# Swapping side chains on a nanobody against phosphoribosylpyrophosphate synthetase

The target is phosphoribosylpyrophosphate synthetase from Zobellia, possibly just one domain of it.

Target sequence: MNGEYAKHEKDAIDEFEKKGYTARYRYENDVLINLETHKNYKPVDITIIKEFRYEGMSNPDDLSILYIIETTDGSKGTFLMAYGPSADIDTATFFKDVPDENYHRE

Starting nanobody, numbered sequentially along the chain: EVQLVESGGGLVQPGGSLRLSCAASDYIDNYIMIGWYRQAPGKGREFVAAIILRRYLKYADSVKGRFTISRDNSKNTVYLQMNSLRAEDTAVYYCAATPARRSRQKYWGQGTQVTVSS

Folding the sequences together gives this model.
């Protein structure tokens, strides 16, 4: 799974929304924020259930990742991180710092 | 401040192997990206391999299956194991890194020469 592409991130988002992963999040100032409840999360509060990786050509800057997320307060949702030159260094750092034991929770 | 020092380059015959090292100024897992680029004479610098977000390994198509990137956080070192070397792998190999937070700048080492010749 983690080494495979989903053809379209929209299809994966739609699939997991049908499974109840409907929360929307925004990154701001070192936290992820649930847009409905306004609760803030640090990286330790995040569990990555699954990730879909979308790669461009042979340039590491052409990467996006769809994260399927559960949080410690019970929210479930998705977050699309586009790894690009202008927008995503701080967001990328947030997800880099999610503990390894919180990735691919079984 | 990012400091990157490459080593391990040299002269090798086609089909041979070399292992490059990049000594960094921080734990490898603290970088957003750290890896290798190369520049052949008369050509632009091209991507070779990188560790991204401490979790994802990416390779240029031209080196997949022959080169392996790895790291040792206790030594602040990234490695490039280069096997089945070909003449077209001849280049100066550069370590490059993007640190976490506050900087979007890519930092470069001074490079190490790899020459594949009979």
């Amino acid at each position: 799974m983690n080494g495979e592409y989903a053809k379209h991130e929209k299809d994966a988002i739609d699939e997991f929304e049908k499974k109840g992963y409907t929360a929307r999040y925004r990154y701001e100032n070192d936290v992820l924020i649930n847009l409905e409840t306004h609760k803030n999360y640090k990286p330790v509060d995040i569990t990555i259930i699954k990730e879909f990786r979308y790669e461009g050509m042979s340039n590491p800057d052409d990467l996006s990742i769809l994260y399927i997320i559960e949080t410690t307060d019970g929210s479930k949702g998705t977050f699309l991180m586009a790894y690009g030159p202008s927008a995503d260094i701080d967001t990328a750092t947030f997800f880099k710092d999610v503990p390894d034991e919180n990735y691919h929770r079984e | 401040e990012v400091q990157l020092v490459e080593s391990g380059g040299g002269l090798v015959q086609p089909g041979g192997s070399l292992r490059l090292s990049c000594a960094a100024s921080d734990y490898i897992d603290n970088y957003i990206m750290i890896g290798w680029y190369r520049q052949a004479p008369g050509k632009g610098r091209e991507f070779v391999a990188a560790i991204i977000l401490r979790r994802y390994l990416k390779y240029a198509d031209s080196v997949k299956g022959r080169f392996t990137i790895s790291r040792d956080n206790s030594k602040n070192t990234v490695y490039l194991q280069m096997n089945s070397l070909r003449a077209e792998d001849t280049a100066v190999y550069y370590c490059a890194a993007t640190p976490a937070r506050r900087s979007r700048q890519k930092y470069w080492g001074q490079g190490t020469q790899v020459t594949v010749s009979s």

Every structure and every verdict on binding here comes from computation, not experiment.

## R102D and R104T

What happens when two CDR3 arginines become aspartate and threonine?

Result: The pair is predicted to be damaging, and the starting design remains the running best. Arg104 had hydrogen-bonded to the backbone of target Pro85 and rested on target Ile89, while Arg102 only grazed target Asp90. The mutant has no reliable pose, so neither swap can be singled out.

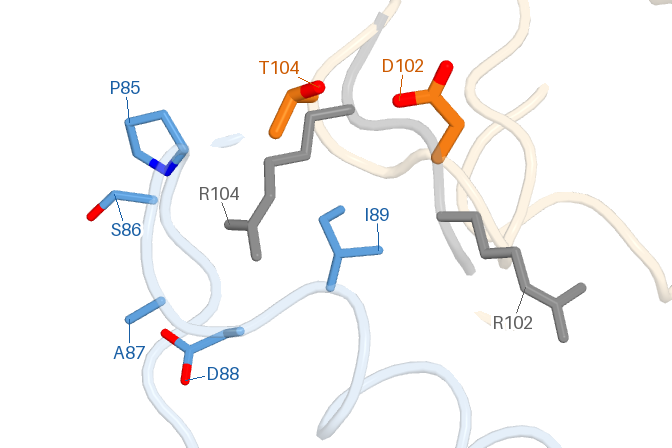
R104T and R102D overlaid on the earlier pose near target Pro85 and Ile89, with old side chains gray, new ones orange and target residues blue. Throughout, dashed lines are the polar contacts of just the one model drawn; the text counts only contacts that most of the models share.

## L53I and A100S

How does the binder fare with isoleucine at CDR2 position 53 and serine at CDR3 position 100?

Result: This mutant is predicted to be strongly advantageous and becomes the running best. Leu53 lay against target Ala92, whereas Ile53 reaches target Tyr83, Phe95 and Lys96. Ser100, like the alanine before it, only skims the surface. Binder Tyr56 gains a hydrogen bond to target Tyr67, though binder Arg55 loses its bonds to the backbone of target Phe95 and Lys96. A better fit of isoleucine against the aromatic patch is a plausible cause, but the swaps are not tested apart.

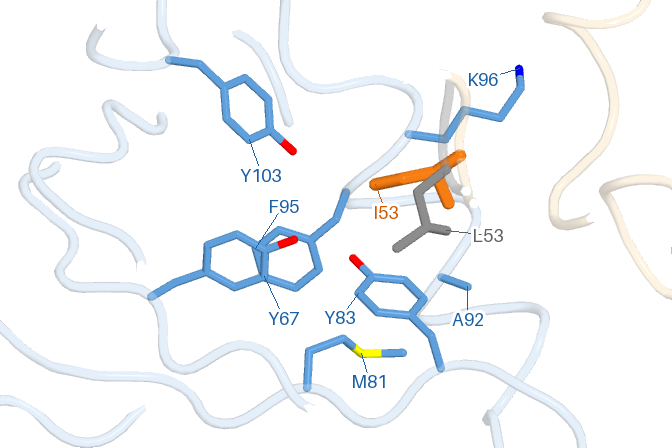
L53I beside target Tyr83, Ala92, Phe95 and Lys96.

## K58V

What if a CDR2 lysine becomes a small, nonpolar valine?

Result: The swap is predicted to be advantageous and is carried forward. Lys58 formed a salt bridge with target Glu55, hydrogen-bonded to the backbone of target Pro60 and lay along target Asp61 and Asp62. Val58 trades these for contact with target Leu63, and binder Ile53 picks up target Ala92. Exposed salt bridges compete with water, so a compact hydrophobic contact may be worth as much or more here.

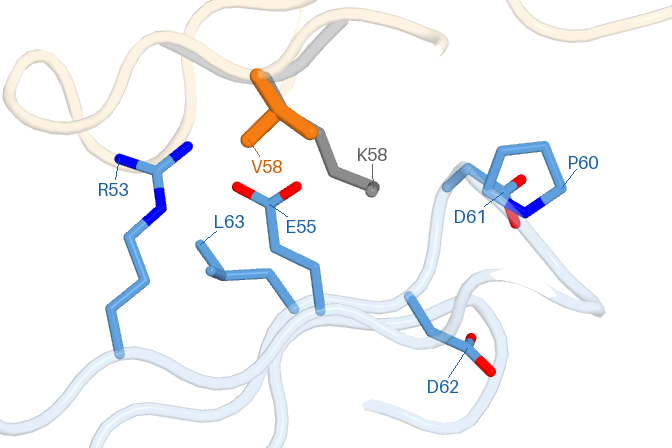
K58V with target Glu55, Pro60, Asp61, Asp62 and Leu63.

## Y56H and S100N

What comes of histidine at CDR2 position 56 together with asparagine at CDR3 position 100?

Result: The combination is predicted to be severely damaging and is dropped. Tyr56 had hydrogen-bonded to target Glu51 and Tyr67 while nestling against target Leu63, Ile65 and Tyr83. Ser100 made only glancing contact. The mutant cannot be placed with confidence, but the shorter histidine is the likelier culprit, given how much the tyrosine was doing.

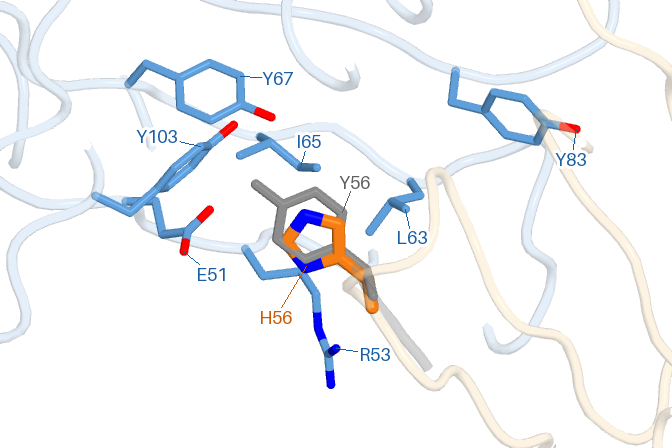
Y56H among target Glu51, Leu63, Ile65, Tyr67 and Tyr83.

## N30D, Y31F and R104G

How do two CDR1 swaps combine with a glycine in CDR3?

Result: Together they are predicted to be advantageous, and all three join the running best. Binder positions 30 and 31 just brush target Lys96, both before and after. Arg104 no longer had a steady partner, and Gly104 only grazes target Ile89. Elsewhere, binder Ser100 settles onto target Thr93, while binder Arg54 loses a backbone hydrogen bond and sits near the like-charged target Lys96. These contacts do not clearly explain the gain.

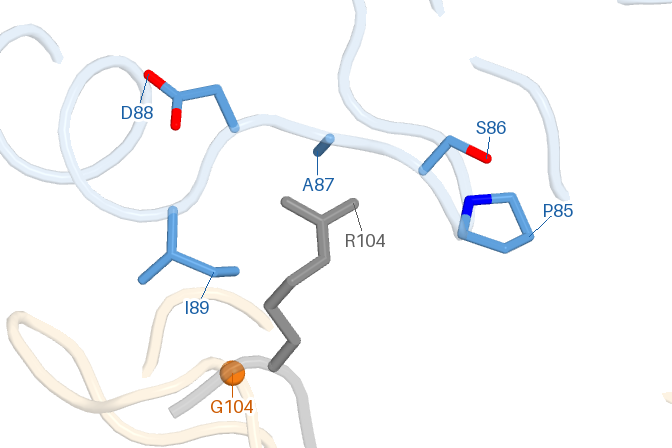
R104G near target Pro85 through Ile89.

## R55K, Y59T and P99G

What follows from lysine and threonine in CDR2, plus glycine in CDR3?

Result: The trio is predicted to be damaging, so none is kept. Lys55 preserves the arginine's salt bridge to target Asp100 and its contact with target Tyr103. Binder positions 59 and 99 stay at the margins, by target Pro60 and Ile89 respectively, and binder Ile52 loses target Leu63. Glycine in place of proline may loosen the loop, but the contacts leave the cause open.

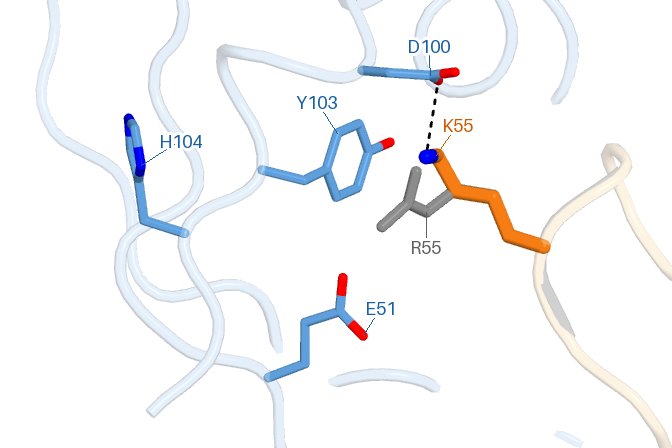
R55K beside target Asp100 and Tyr103.

## V58K

What does lysine do at CDR2 position 58 in the current background?

Result: The reversal is predicted to be tolerated, with no real change, and Val58 stays. Lysine gives up target Leu63 and recovers the salt bridge to target Glu55 and the hydrogen bond to the Pro60 backbone. Binder Arg101 also pairs with target Asp30. Valine's earlier edge therefore seems to depend on the surrounding sequence.

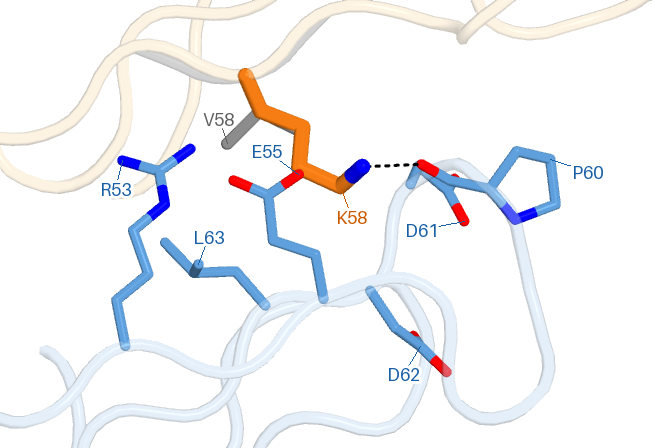
V58K with target Glu55, Pro60, Asp61, Asp62 and Leu63.

## Y56M and Y59W

What if two CDR2 tyrosines become methionine and tryptophan?

Result: A heavily damaging effect is predicted, and the running best stands. Met56 still touches target Glu51 and Ile65, but loses the tyrosine's hydrogen bonds and its contacts with target Leu63 and Tyr83. Position 59, previously peripheral, gains a hydrogen bond from its backbone to target Arg53. That apparently cannot make up for the missing ring and hydroxyl at 56, although the tryptophan may carry its own cost.

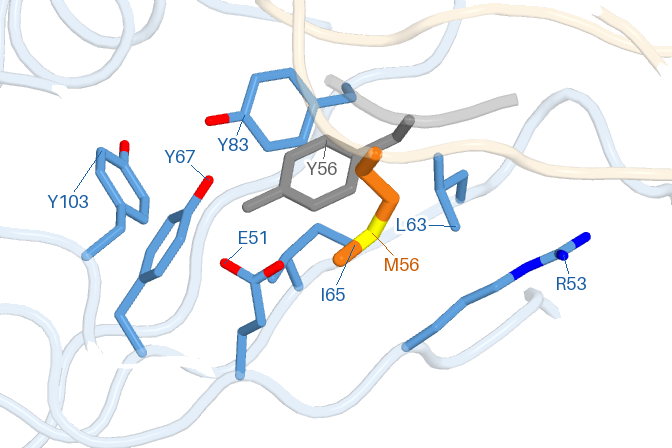
Y56M among target Glu51, Arg53, Leu63, Ile65, Tyr67 and Tyr83.

## S100R

How does a long, positive side chain fare at CDR3 position 100?

Result: Arginine is predicted to be damaging here, so serine remains. Arg100 keeps the contact with target Thr93 and adds a salt bridge to target Asp97, but it also brings its charge close to target Lys96. Repulsion, or the cost of pinning down a flexible side chain, may outweigh the new pairing.

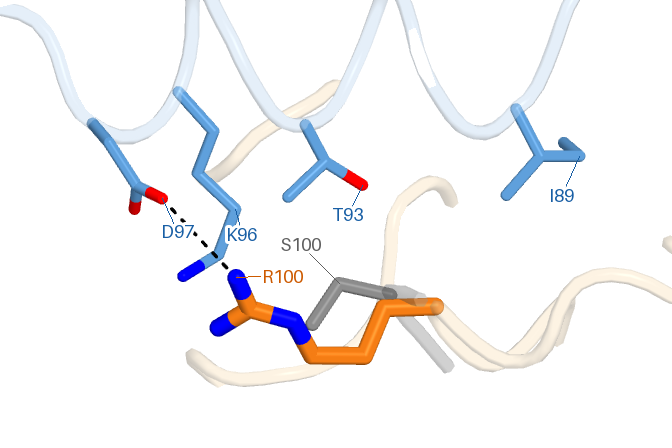
S100R beside target Thr93, Lys96 and Asp97.

## R55Y

What happens when tyrosine replaces the arginine at CDR2 position 55?

Result: This swap is predicted to be highly damaging and is discarded. Tyr55 still lies against target Tyr103 and also reaches target Arg105, but the salt bridge to target Asp100 becomes a hydrogen bond from a neutral side chain. With only one residue changed, this is good evidence that the site prefers a positive charge.

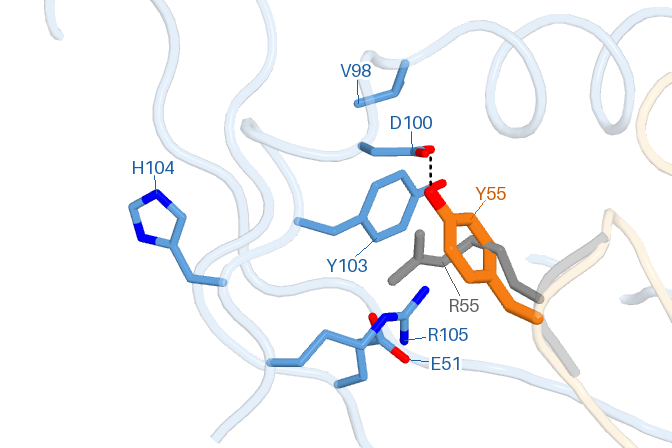
R55Y with target Asp100, Tyr103 and Arg105.

## L57V and S100P

What about valine at CDR2 position 57 and proline at CDR3 position 100?

Result: The pair is predicted to be tolerated, leaving the running best unchanged. Val57 keeps the leucine's hydrogen bond to target Arg53, which comes from the binder backbone and needs no particular side chain. Pro100 holds on to target Thr93 and adds target Lys96, and binder Arg101 bridges to target Asp30. The extra contacts bring no clear benefit.

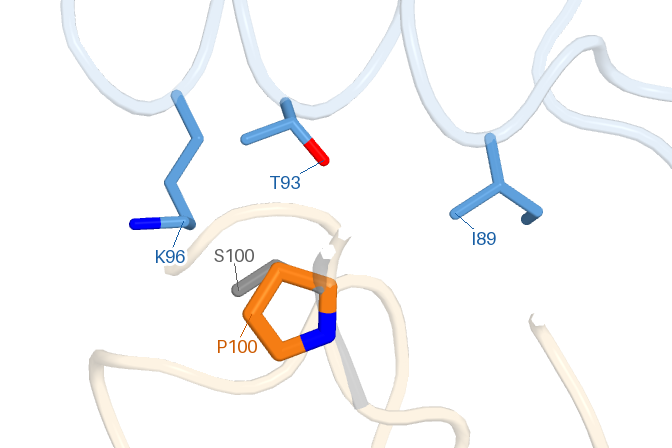
S100P near target Ile89, Thr93 and Lys96.

## Y56L

What does leucine do in place of tyrosine at CDR2 position 56?

Result: On its own, the swap is predicted to be severely damaging, and tyrosine stays. Leu56 retains only target Ile65, losing the hydrogen bonds to target Glu51 and Tyr67 and the contacts with target Leu63 and Tyr83. Binder Ile32 and Ile52 also let go of target Ile89 and Leu63, respectively. Hydrophobic character alone seems insufficient for a site that has polar partners too.

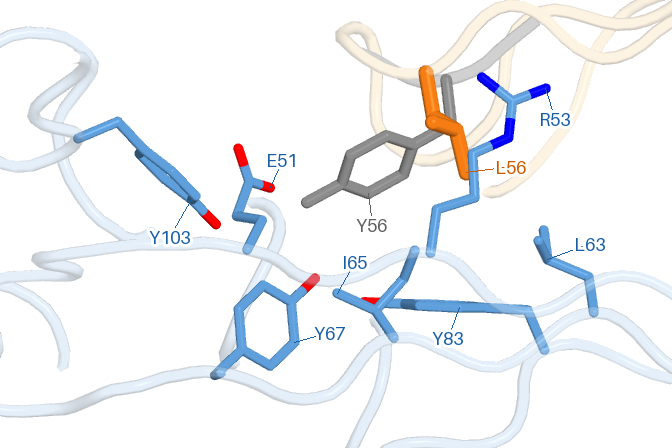
Y56L among target Glu51, Leu63, Ile65, Tyr67 and Tyr83.

## I52M and L57F

How do methionine and phenylalanine fare at CDR2 positions 52 and 57?

Result: This mutant is predicted to be advantageous and takes over as the running best. Met52 keeps the isoleucine's contact with target Tyr83 but leaves target Leu63. Phe57 only brushes Leu63, and the backbone bond to target Arg53 is gone. Meanwhile, binder Ile53 regains target Ala92, binder Tyr56 adds target Arg53, and framework Phe47 moves from target Pro60 and Asp61 to Pro85. The benefit may come from this wider resettling, with neither swap clearly responsible.

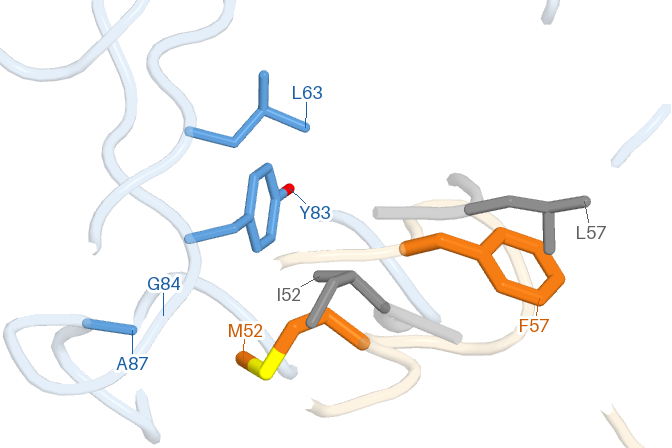
I52M and L57F near target Leu63, Tyr83, Gly84 and Ala87.

## R54N and R55L

What if the neighboring CDR2 arginines become asparagine and leucine?

Result: The double swap is predicted to be strongly damaging and is not kept. Both arginines had formed salt bridges with target Asp100, and Arg55 also leaned on target Tyr103. The mutant has no trustworthy pose. Any relief from removing Arg54's charge near target Lys96 is probably outweighed by leaving the aspartate without either partner.

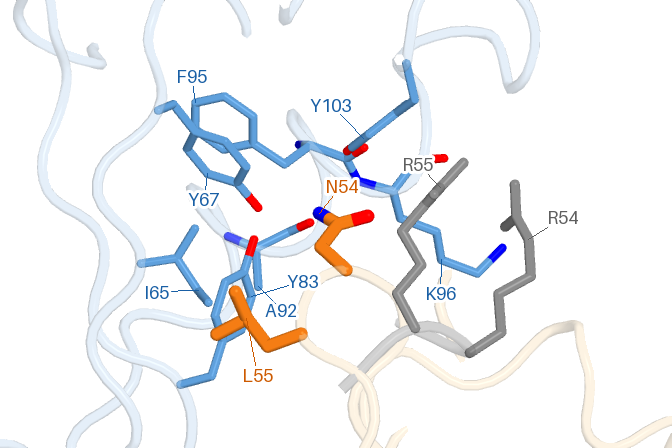
R54N and R55L overlaid on the earlier pose near target Phe95, Lys96 and Tyr103.

## F31G and Y56V

What comes of glycine at CDR1 position 31 alongside valine at CDR2 position 56?

Result: The prediction is that this pair is very damaging, so both swaps are dropped. Phe31 had only skimmed target Lys96, whereas Tyr56 spanned the patch from target Glu51 to Tyr83. No dependable pose emerges. Valine has neither tyrosine's reach nor its hydroxyl, which makes it the main suspect, though glycine could also unsettle CDR1.

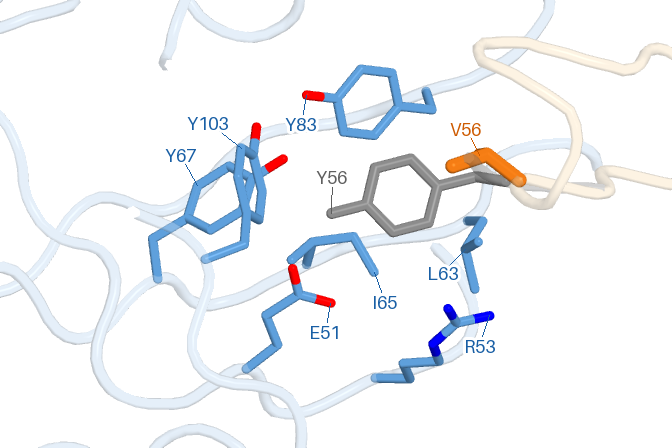
Y56V overlaid on the earlier pose among target Glu51, Ile65, Tyr67 and Tyr83.

## Y56N

How does a small polar amide fare at CDR2 position 56?

Result: Asparagine is predicted to be severely damaging, and the running best holds. Asn56 makes neither of the tyrosine's hydrogen bonds and only grazes target Glu51, Arg53 and Ile65. The binder shifts, with its Ile32 leaving target Thr93 and Lys96 for Ala92. Read alongside leucine, this suggests the site needs a long, flat side chain with a polar tip.

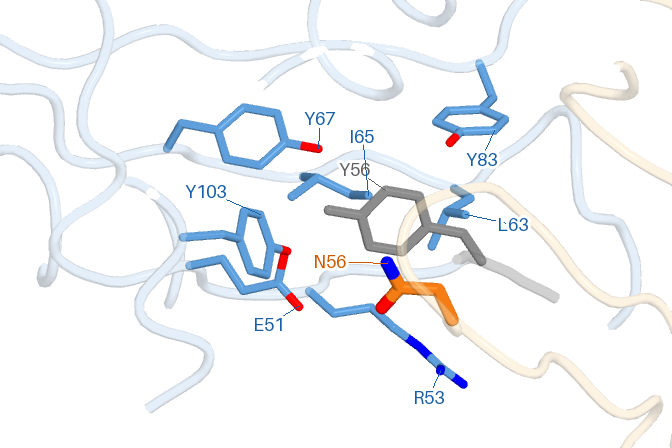
Y56N among target Glu51, Arg53, Ile65 and Tyr67.

## F31L, R55I and Y59F

What happens with leucine in CDR1, plus isoleucine and phenylalanine in CDR2?

Result: These swaps are predicted to be heavily damaging, and none is carried forward. Phe31 and Tyr59 had only fleeting contacts, while Arg55 engaged target Asp100 and Tyr103. The mutant cannot be reliably positioned. Losing the charge at 55 is the likeliest cause, in line with the tyrosine swap there.

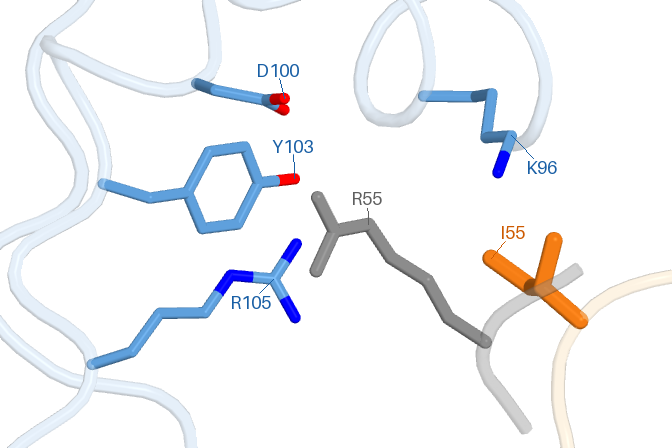
R55I near target Lys96, Asp100, Tyr103 and Arg105.

## The overall best design

The best design carries N30D, Y31F, I52M, L53I, L57F, K58V, A100S and R104G. It is predicted to be strongly advantageous relative to the start, and its interface is modelled with confidence.

Final sequence: EVQLVESGGGLVQPGGSLRLSCAASDYIDDFIMIGWYRQAPGKGREFVAAIMIRRYFVYADSVKGRFTISRDNSKNTVYLQMNSLRAEDTAVYYCAATPSRRSGQKYWGQGTQVTVSS

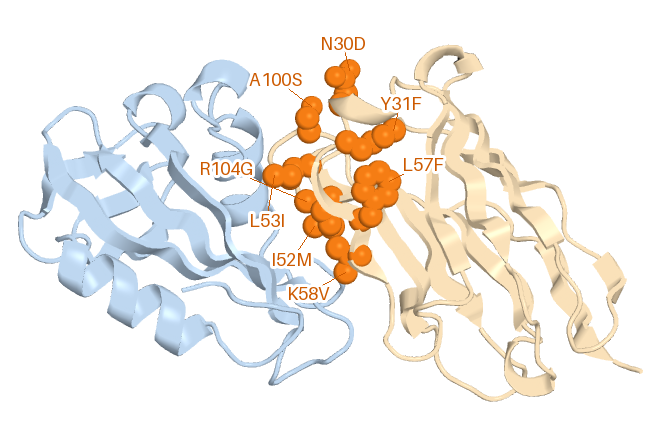
The final complex, with the target pale blue, the binder pale orange and side chains that differ from the start as orange spheres.

## What this target wants

The predictions favor an interface built around CDR2. Its clearest requirement is binder Tyr56, which hydrogen-bonds to target Glu51 and Tyr67 and fits against target Arg53, Leu63, Ile65 and Tyr83. They also favor a positive charge at binder position 55, facing target Asp100 and Tyr103, with arginine the best-supported choice. Binder Arg54 shares that aspartate, though it is never tested alone.

Around this core, the favored side chains are nonpolar. Binder Met52, Ile53 and Val58 gather around target Tyr83, with Ile53 extending to target Ala92, Phe95 and Lys96. Binder Ile32 covers target Ile89, Thr93 and Lys96, and framework Phe47 meets target Pro85. There appears to be some freedom at binder position 58, which accepts lysine, and at 100, where serine and proline both fit.

The predictions argue against replacing the tyrosine at binder position 56, removing the charge at 55, or putting arginine at 100 beside target Lys96. An added salt bridge is not enough by itself to improve predicted binding.